# Mutating a minibinder against an Isosphaeraceae response regulator

The binder covered a surface of a response regulator receiver protein from Isosphaeraceae formed by two helices, the strand between them and the adjoining loops. Leucines and prolines made much of this patch nonpolar, while arginines on the helices supplied positive charge.

Target sequence: MIATCSHTLLITADDPDARELLREILEPIGFRTWLAESGEQAIDIIRSTDIHLCLMEFHLPRLSGLEAARISRDIKADLPTILLTGEPDATLLRRALEARIYCVLPTPPTRDLVVYHVHRALRKVPPPRWNPSALPPPTDPPVPGSVTIPNGWRQP

Starting minibinder: MEEKEKKELIEKLEKLYEEAKKRGLSSSEKAFYLSSKADEIIYALLERNPDKAELYVEFMMYLWKLIKKLQKQ

Predicted structure:
Amino acid sequence: MIATCSHTLLITADDPDARELLREILEPIGFRTWLAESGEQAIDIIRSTDIHLCLMEFHLPRLSGLEAARISRDIKADLPTILLTGEPDATLLRRALEARIYCVLPTPPTRDLVVYHVHRALRKVPPPRWNPSALPPPTDPPVPGSVTIPNGWRQP
Amino acid sequence: MEEKEKKELIEKLEKLYEEAKKRGLSSSEKAFYLSSKADEIIYALLERNPDKAELYVEFMMYLWKLIKKLQKQ
């Protein structure tokens, strides 16, 4: 068995449309995602699942995303967190830096910025073990004159 | 001393912003260009000077202002 897998990301947001938006950005490019609707639920998932990166909204019920991130780092010290907020300000940025948040993104984030920051945050995270249920995203058919076909995507 | 560092960082951001505006890119591609180049600057700052929290905050607030300007175009 080849031990190569995509990274598993945890998306935490109270608004189900926000969770679905981020999943629709990230799953097609090869990530597995877990969804949480609260900081408490996110923490439970982090305790029981090998999560490699969190995307977390700042405004969550009961626990803020910063509080949830601090607790999450007590559980898994090398877990990067990207914090999402609709109204970032200097006070939040200062608090995020003190909490060692990887970065803060304003919402709604663009697809390219989410993908960029997720990949950059994961550069220091070891690749996950291969999971046979995790399939790569489908590729478009090659254009005329294209010779680039990934061999690892061929059926055995 | 910190004011000189701030001025230099802001000038770098403004140069990157003008470079992004000149390229024949979509608004989101311009924002991506600016953000990815700015990320290199802030990473180097924090590695070298981890106690420069106020510079980080001012840099990021200005960066977001510029990104919003690119996205409104």

All structures and mutation effects described here came from computation, with nothing measured in the laboratory. Each round mutated the template, meaning the best design so far, and only a variant that ranked better replaced it. The binder had 73 residues, so every higher residue number belongs to the target.

## Round 1: L46M

Leu46, on the binder's second helix, had no consistent contact with the target. With methionine there, predicted binding was essentially unchanged. The binder shifted and Met46 reached the target's Leu97, but this exchange of nonpolar side chains apparently added little.

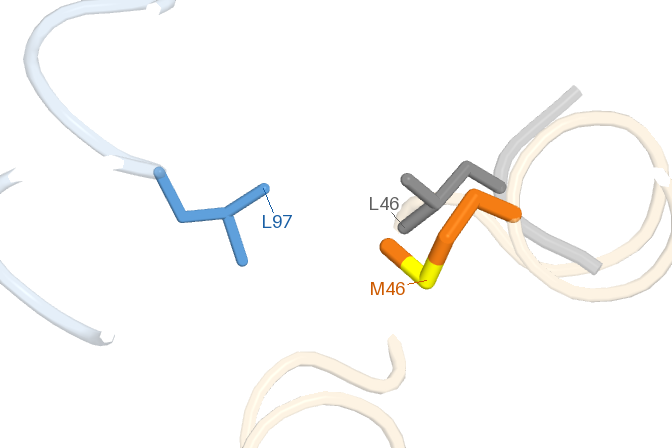
L46M near target Leu97, with the old side chain in gray, the new one in orange and the target's residues in blue. In every panel, a dashed line is a polar contact in that particular model; a bond that most other predictions lack is treated as absent in the text.

## Round 2: S36D + L46M

The same methionine was paired with a mutation of Ser36, which lay against the target's Tyr116. The variant ranked far worse, and the binder could not be placed reliably. Since L46M alone had been neutral, Asp36 was the likely cause, perhaps because a carboxylate is costly to strip of water beside an aromatic ring.

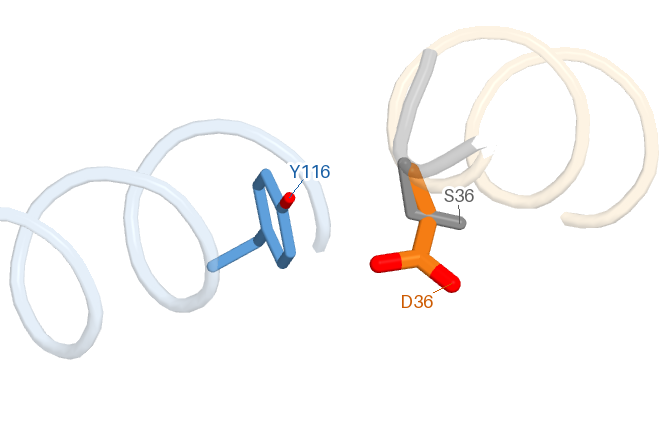
S36D beside target Tyr116, with the variant laid onto the template's pose.

## Round 3: D39G

Binder Asp39 touched the target's Tyr116 and Arg120, hydrogen bonding to the first and forming a salt bridge with the second. Glycine was predicted to impair binding. No dependable pose emerged, but glycine lacks a side chain for these interactions and tends to destabilize helices, so either effect could have contributed.

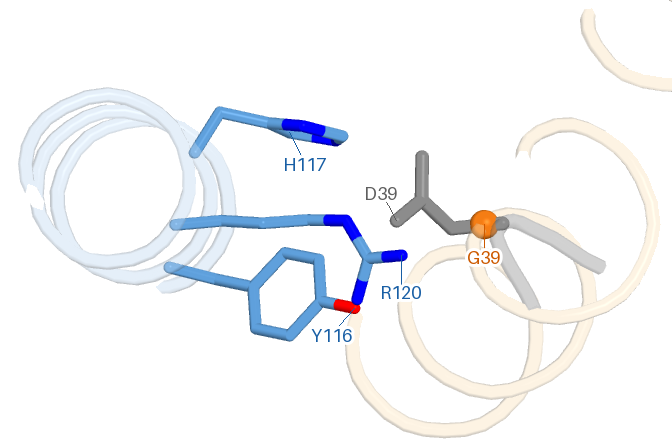
D39G with target Tyr116, His117 and Arg120.

## Round 4: E54D

On the binder's third helix, Glu54 formed a salt bridge with the target's Arg94. Shortening it to aspartate left the ranking about level. The bridge survived, suggesting that either acid could serve, and new contacts elsewhere with target Leu93, Leu113 and His117 brought no evident benefit.

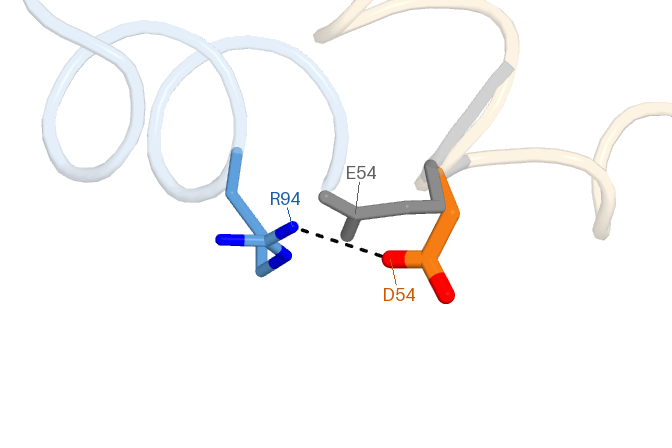
E54D next to target Arg94.

## Round 5: A53S

Binder Ala53 only grazed the target's Leu97. The serine variant was predicted to bind about as well as the template. Its contact remained just as marginal, which probably left the added hydroxyl with little influence.

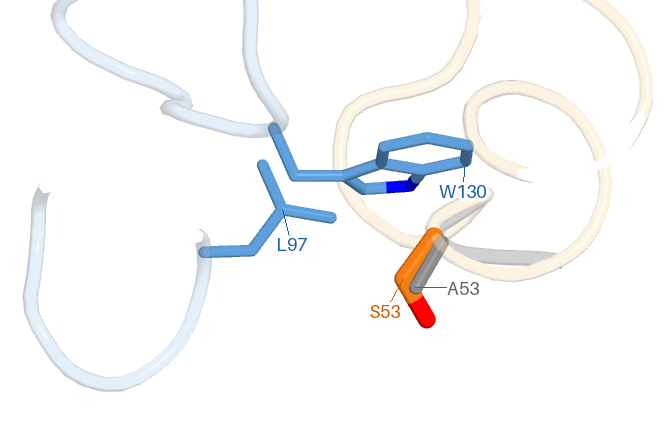
A53S with target Leu97 and Trp130, the old binder overlaid on the new pose.

## Round 6: E54D + Y56E

The mutation at Glu54, the partner of target Arg94, returned alongside one at Tyr56, whose ring rested on target Leu97. Predicted binding was far weaker, and the binder's placement became uncertain. E54D had been harmless alone, which pointed to Y56E: a charged glutamate is presumably a poor substitute for an aromatic ring against leucine.

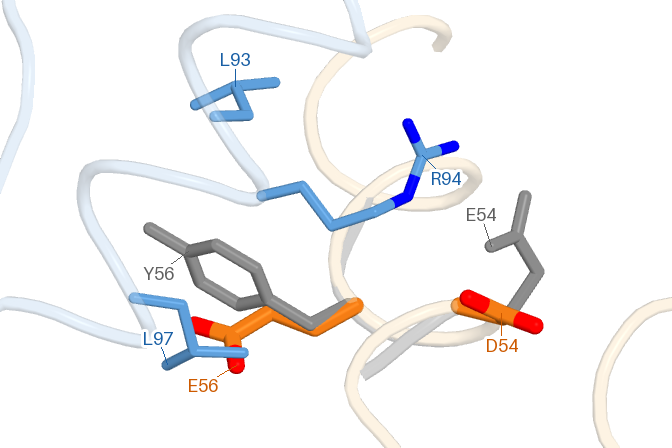
Y56E and E54D with target Leu93, Arg94 and Leu97, the variant laid onto the template's pose.

## Round 7: S36V

Binder Ser36, against the target's Tyr116, was this time changed to valine. The mutation was predicted to improve binding and entered the template. Val36 kept the tyrosine contact, and in the shifted pose binder Phe32 also reached target Leu113. Together with the aspartate result, this suggested that Tyr116 favored a nonpolar neighbor.

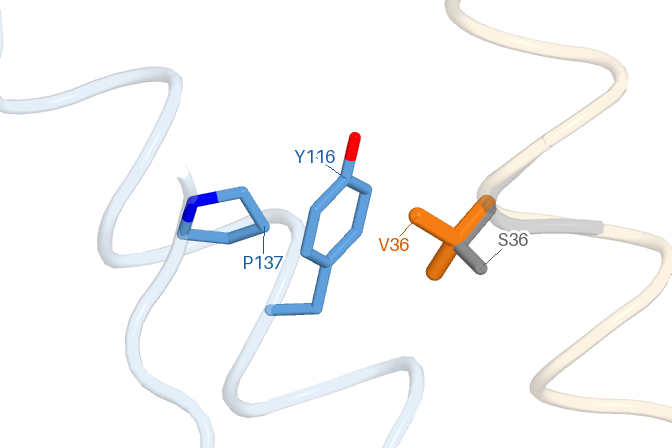
S36V with target Tyr116 and Pro137, the old binder overlaid on the new pose.

## Round 8: A31L + E47L

Neither Ala31 nor Glu47, toward opposite ends of the binder's second helix, touched the target consistently. With leucine at both, the design ranked better and became the template.

Leu31 met the target's Leu113, whereas Leu47 found no lasting partner. As the binder moved, its Asp39 left target Tyr116 for His117, its Trp64 traded target Leu93 for Leu105, and its Ile67 reached target Pro106. Covering Leu113 was a plausible source of the gain, although neither mutation was tested alone.

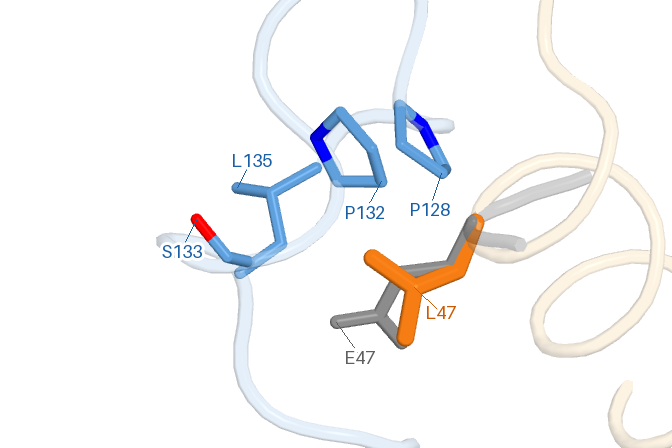
E47L with target Pro128, Pro132, Ser133 and Leu135, the old binder overlaid on the new pose.

## Round 9: S35F + Y43D + A53V

In the template, Ser35 sat against target Leu113, while Tyr43 and Ala53 merely brushed target Arg120 and Leu97, respectively. Predicted binding was stronger with the three mutations, and all were carried forward.

Phe35 spread across the target's Leu105, Pro106, Leu113 and His117, Asp43 formed a salt bridge with Arg120, and Val53 settled onto Leu97. In the adjusted pose, binder Asp39 gave up its own bridge to Arg120 and hydrogen bonded to His117, while binder Val57 left target Leu93. Each new side chain seemed chemically suited to its surroundings, but their contributions could not be separated.

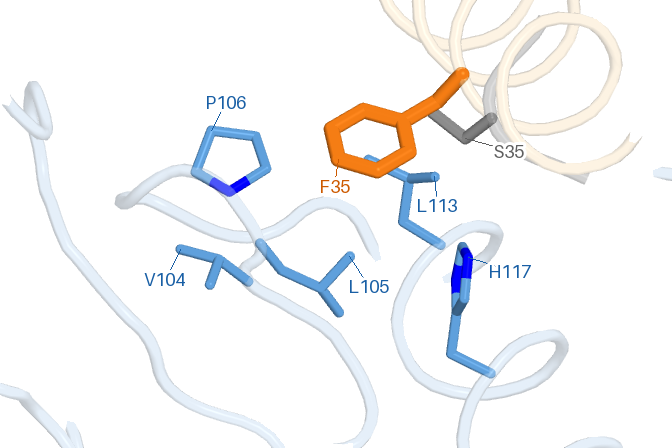
S35F among target Val104, Leu105, Pro106, Leu113 and His117.

## Round 10: S26N + F32P + Y56T

Ser26 lay in a binder loop with no regular target partner, Phe32 covered target Asp112, Leu113 and Tyr116, and Tyr56 leaned on target Leu97. This variant was predicted to bind far worse.

Pro32 retained only Asp112, Thr56 still touched Leu97, and Asn26 stayed unengaged. The pose changed, drawing binder Leu46 and Val53 off Leu97, although other contacts formed. Proline removed a broad ring and may have distorted the helix, but the smaller side chain at 56 could also have mattered.

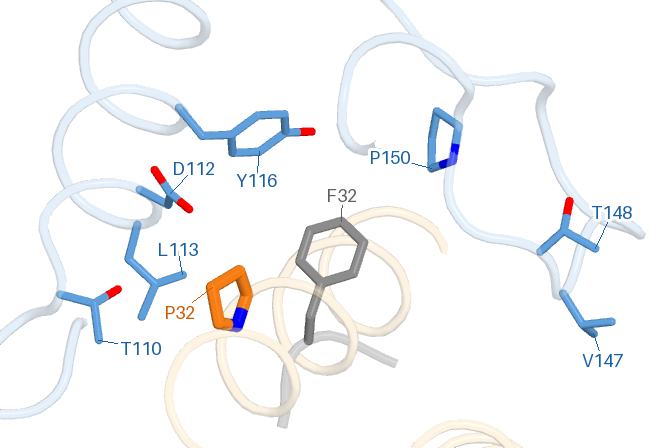
F32P with nearby target residues, including Asp112, Leu113 and Tyr116.

## Round 11: V57Y + K68D

Binder Val57 nestled against the target's Ala90 and Arg94, and Lys68 touched the target's Glu87. The pair of mutations ranked far below the template. Tyr57 kept valine's partners, but Asp68 disengaged, and the displaced binder lost the contacts of Leu46, Met60 and Ile67. Tyrosine may have been too bulky, Glu87 may have repelled the aspartate, or both.

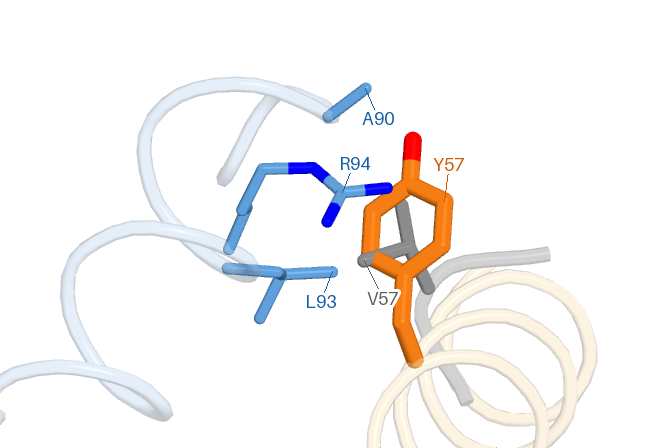
V57Y against target Ala90, Leu93 and Arg94.

## Round 12: Q71L

Near the binder's C terminus, Gln71 skimmed the target's Pro106, Thr107 and Pro108. Leucine made no appreciable difference to predicted binding. It held no persistent contact, and as the pose moved, binder Asp39 regained its bridge to target Arg120 while Ile67 slipped off Pro106. Those changes may have offset each other.

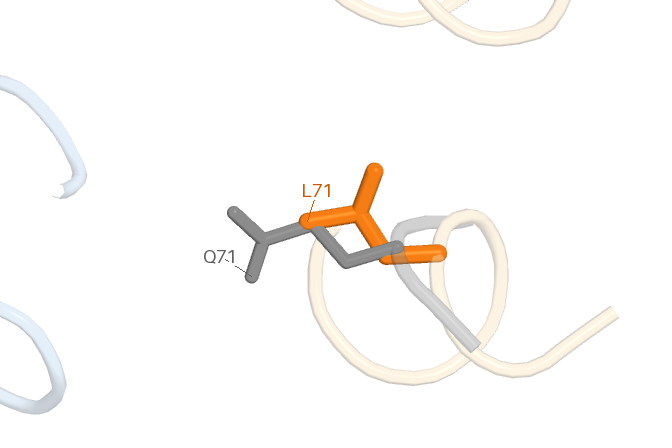
Q71L with the old binder overlaid on the new pose and no target residue close enough to draw.

## Round 13: F32Y + Y56F

These mutations added a hydroxyl to binder Phe32, over target Asp112, Leu113 and Tyr116, and removed one from Tyr56, on target Leu97. Predicted binding weakened. Both rings kept their partners despite a shift in pose, and Tyr32 additionally touched target Pro144, so the contacts did not explain the loss.

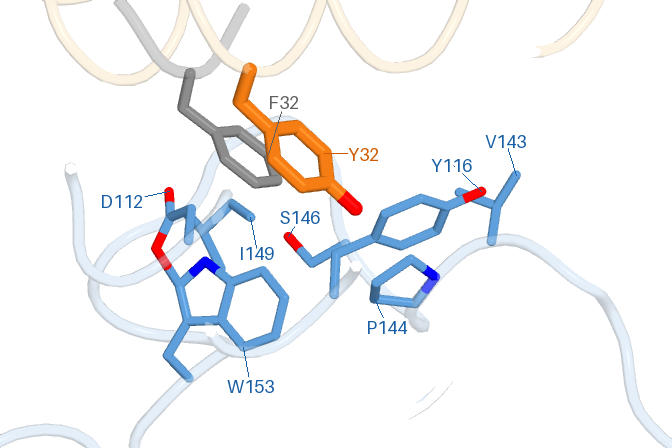
F32Y with surrounding target residues, including Asp112, Tyr116 and Pro144.

## Round 14: S28Q + L46K

Binder Ser28 contacted the target's Thr110, and Leu46 by now rested on the target's Leu97. The double mutant ranked on a par with the template, which stayed in place. Gln28 kept Thr110, Lys46 lost Leu97, and binder Asp39 swapped its hydrogen bond to target His117 for a bridge to Arg120. As with methionine earlier, contact between position 46 and Leu97 seemed to count for little.

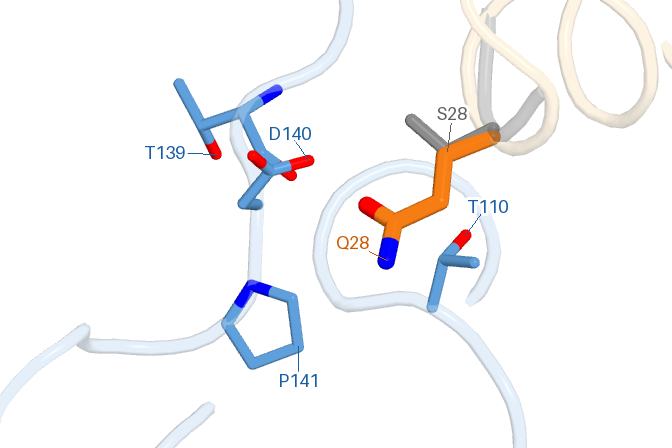
S28Q with target Thr110, Thr139, Asp140 and Pro141, the old binder overlaid on the new pose.

## Round 15: S28W

Binder Ser28, beside target Thr110, was next replaced with tryptophan. Predicted binding held steady. The large ring gained no further partner, suggesting a peripheral site with room for bulk but little reward for it.

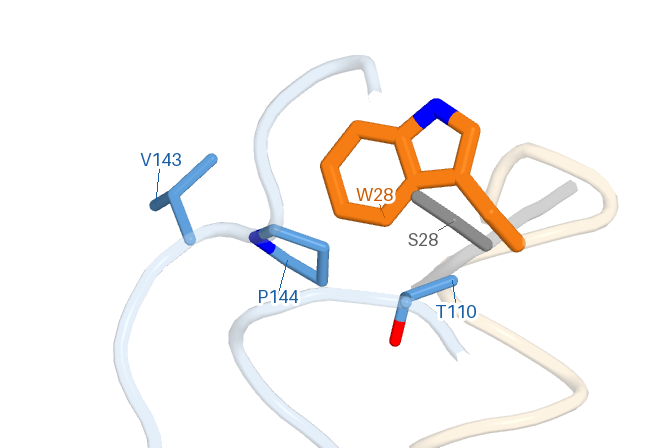
S28W near target Thr110, Val143 and Pro144.

## Round 16: F32Q + V57D

Two nonpolar binder residues became polar: Phe32, on target Asp112, Leu113 and Tyr116, and Val57, on target Ala90 and Arg94. The combination was predicted to impair binding severely.

Gln32 hydrogen bonded to the backbone of Leu113 but lost Tyr116. Asp57 formed a salt bridge with Arg94, while binder Glu54 lost its own and Met61 parted from target Leu93. The new polar interactions probably could not repay the lost nonpolar packing, especially as one bridge simply replaced another.

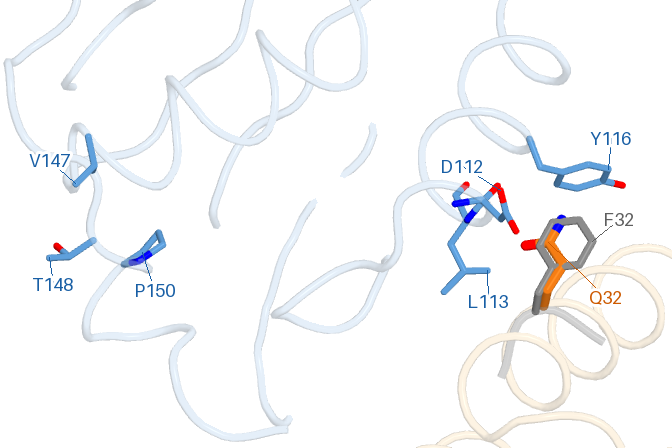
F32Q with neighboring target residues, including Asp112, Leu113 and Tyr116.

## Round 17: F35M

Binder Phe35 spanned the target's Leu105, Pro106, Leu113 and His117. The methionine variant was predicted to bind better and was adopted. Met35 touched only Pro106 and Leu113, while binder Asp39 recovered its salt bridge to target Arg120. A flexible nonpolar chain may have fitted more comfortably than the rigid ring, letting Asp39 engage His117 and Arg120 together.

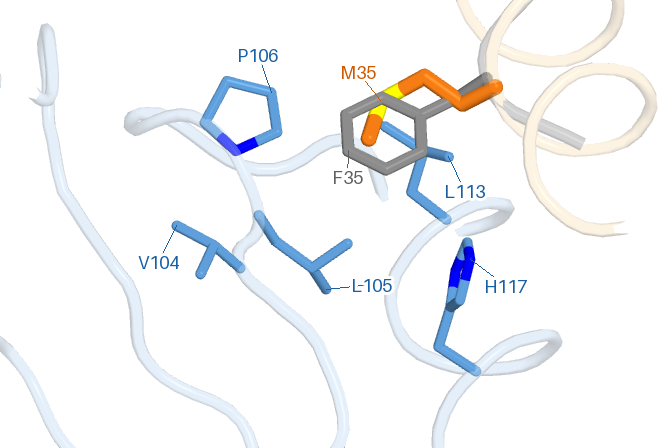
F35M among target Val104, Leu105, Pro106, Leu113 and His117.

## The final design

The best design carried A31L + S35M + S36V + Y43D + E47L + A53V. It ranked far better than the starting minibinder, and its interface was predicted with confidence.

Final sequence: MEEKEKKELIEKLEKLYEEAKKRGLSSSEKLFYLMVKADEIIDALLLRNPDKVELYVEFMMYLWKLIKKLQKQ

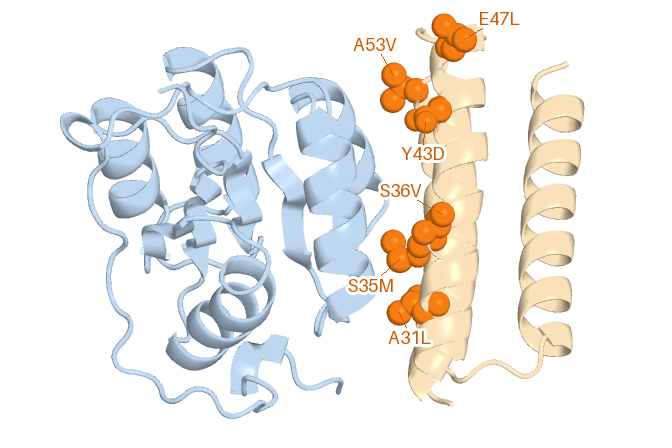
The final complex, with the target in pale blue, the binder in pale orange and side chains that differ from the start as orange spheres.

## What this target wants from a binder

On the binder's second helix, the predictions favored nonpolar side chains over the target's Pro106, Leu113 and Tyr116, supplied by Leu31, Phe32, Met35 and Val36. Single mutations directly supported valine over serine at 36 and methionine over phenylalanine at 35. Farther along, the favored designs presented Asp39 and Asp43 to target Arg120, with Asp39 also hydrogen bonding to His117.

On the third helix, they placed Val53 and Tyr56 against target Leu97, a compact Val57 against Ala90 and Arg94, and an acid at 54 opposite Arg94. Binder Met60, Met61, Trp64 and Ile67 covered the nonpolar stretch around target Leu93 and Pro106, though they were never mutated. Binder positions 28, 46 and 71 tolerated the replacements tried, although Gln71 ended up hydrogen bonded to target Gln155 and the backbone of Thr107.

The predictions argued against acids at binder positions 36 and 56 and against glycine at 39. Every variant that replaced Phe32 or Val57 also ranked worse, though always with other mutations present. Overall, they favored well-fitted nonpolar side chains across the middle of the patch, with acids at its edges to meet the arginines.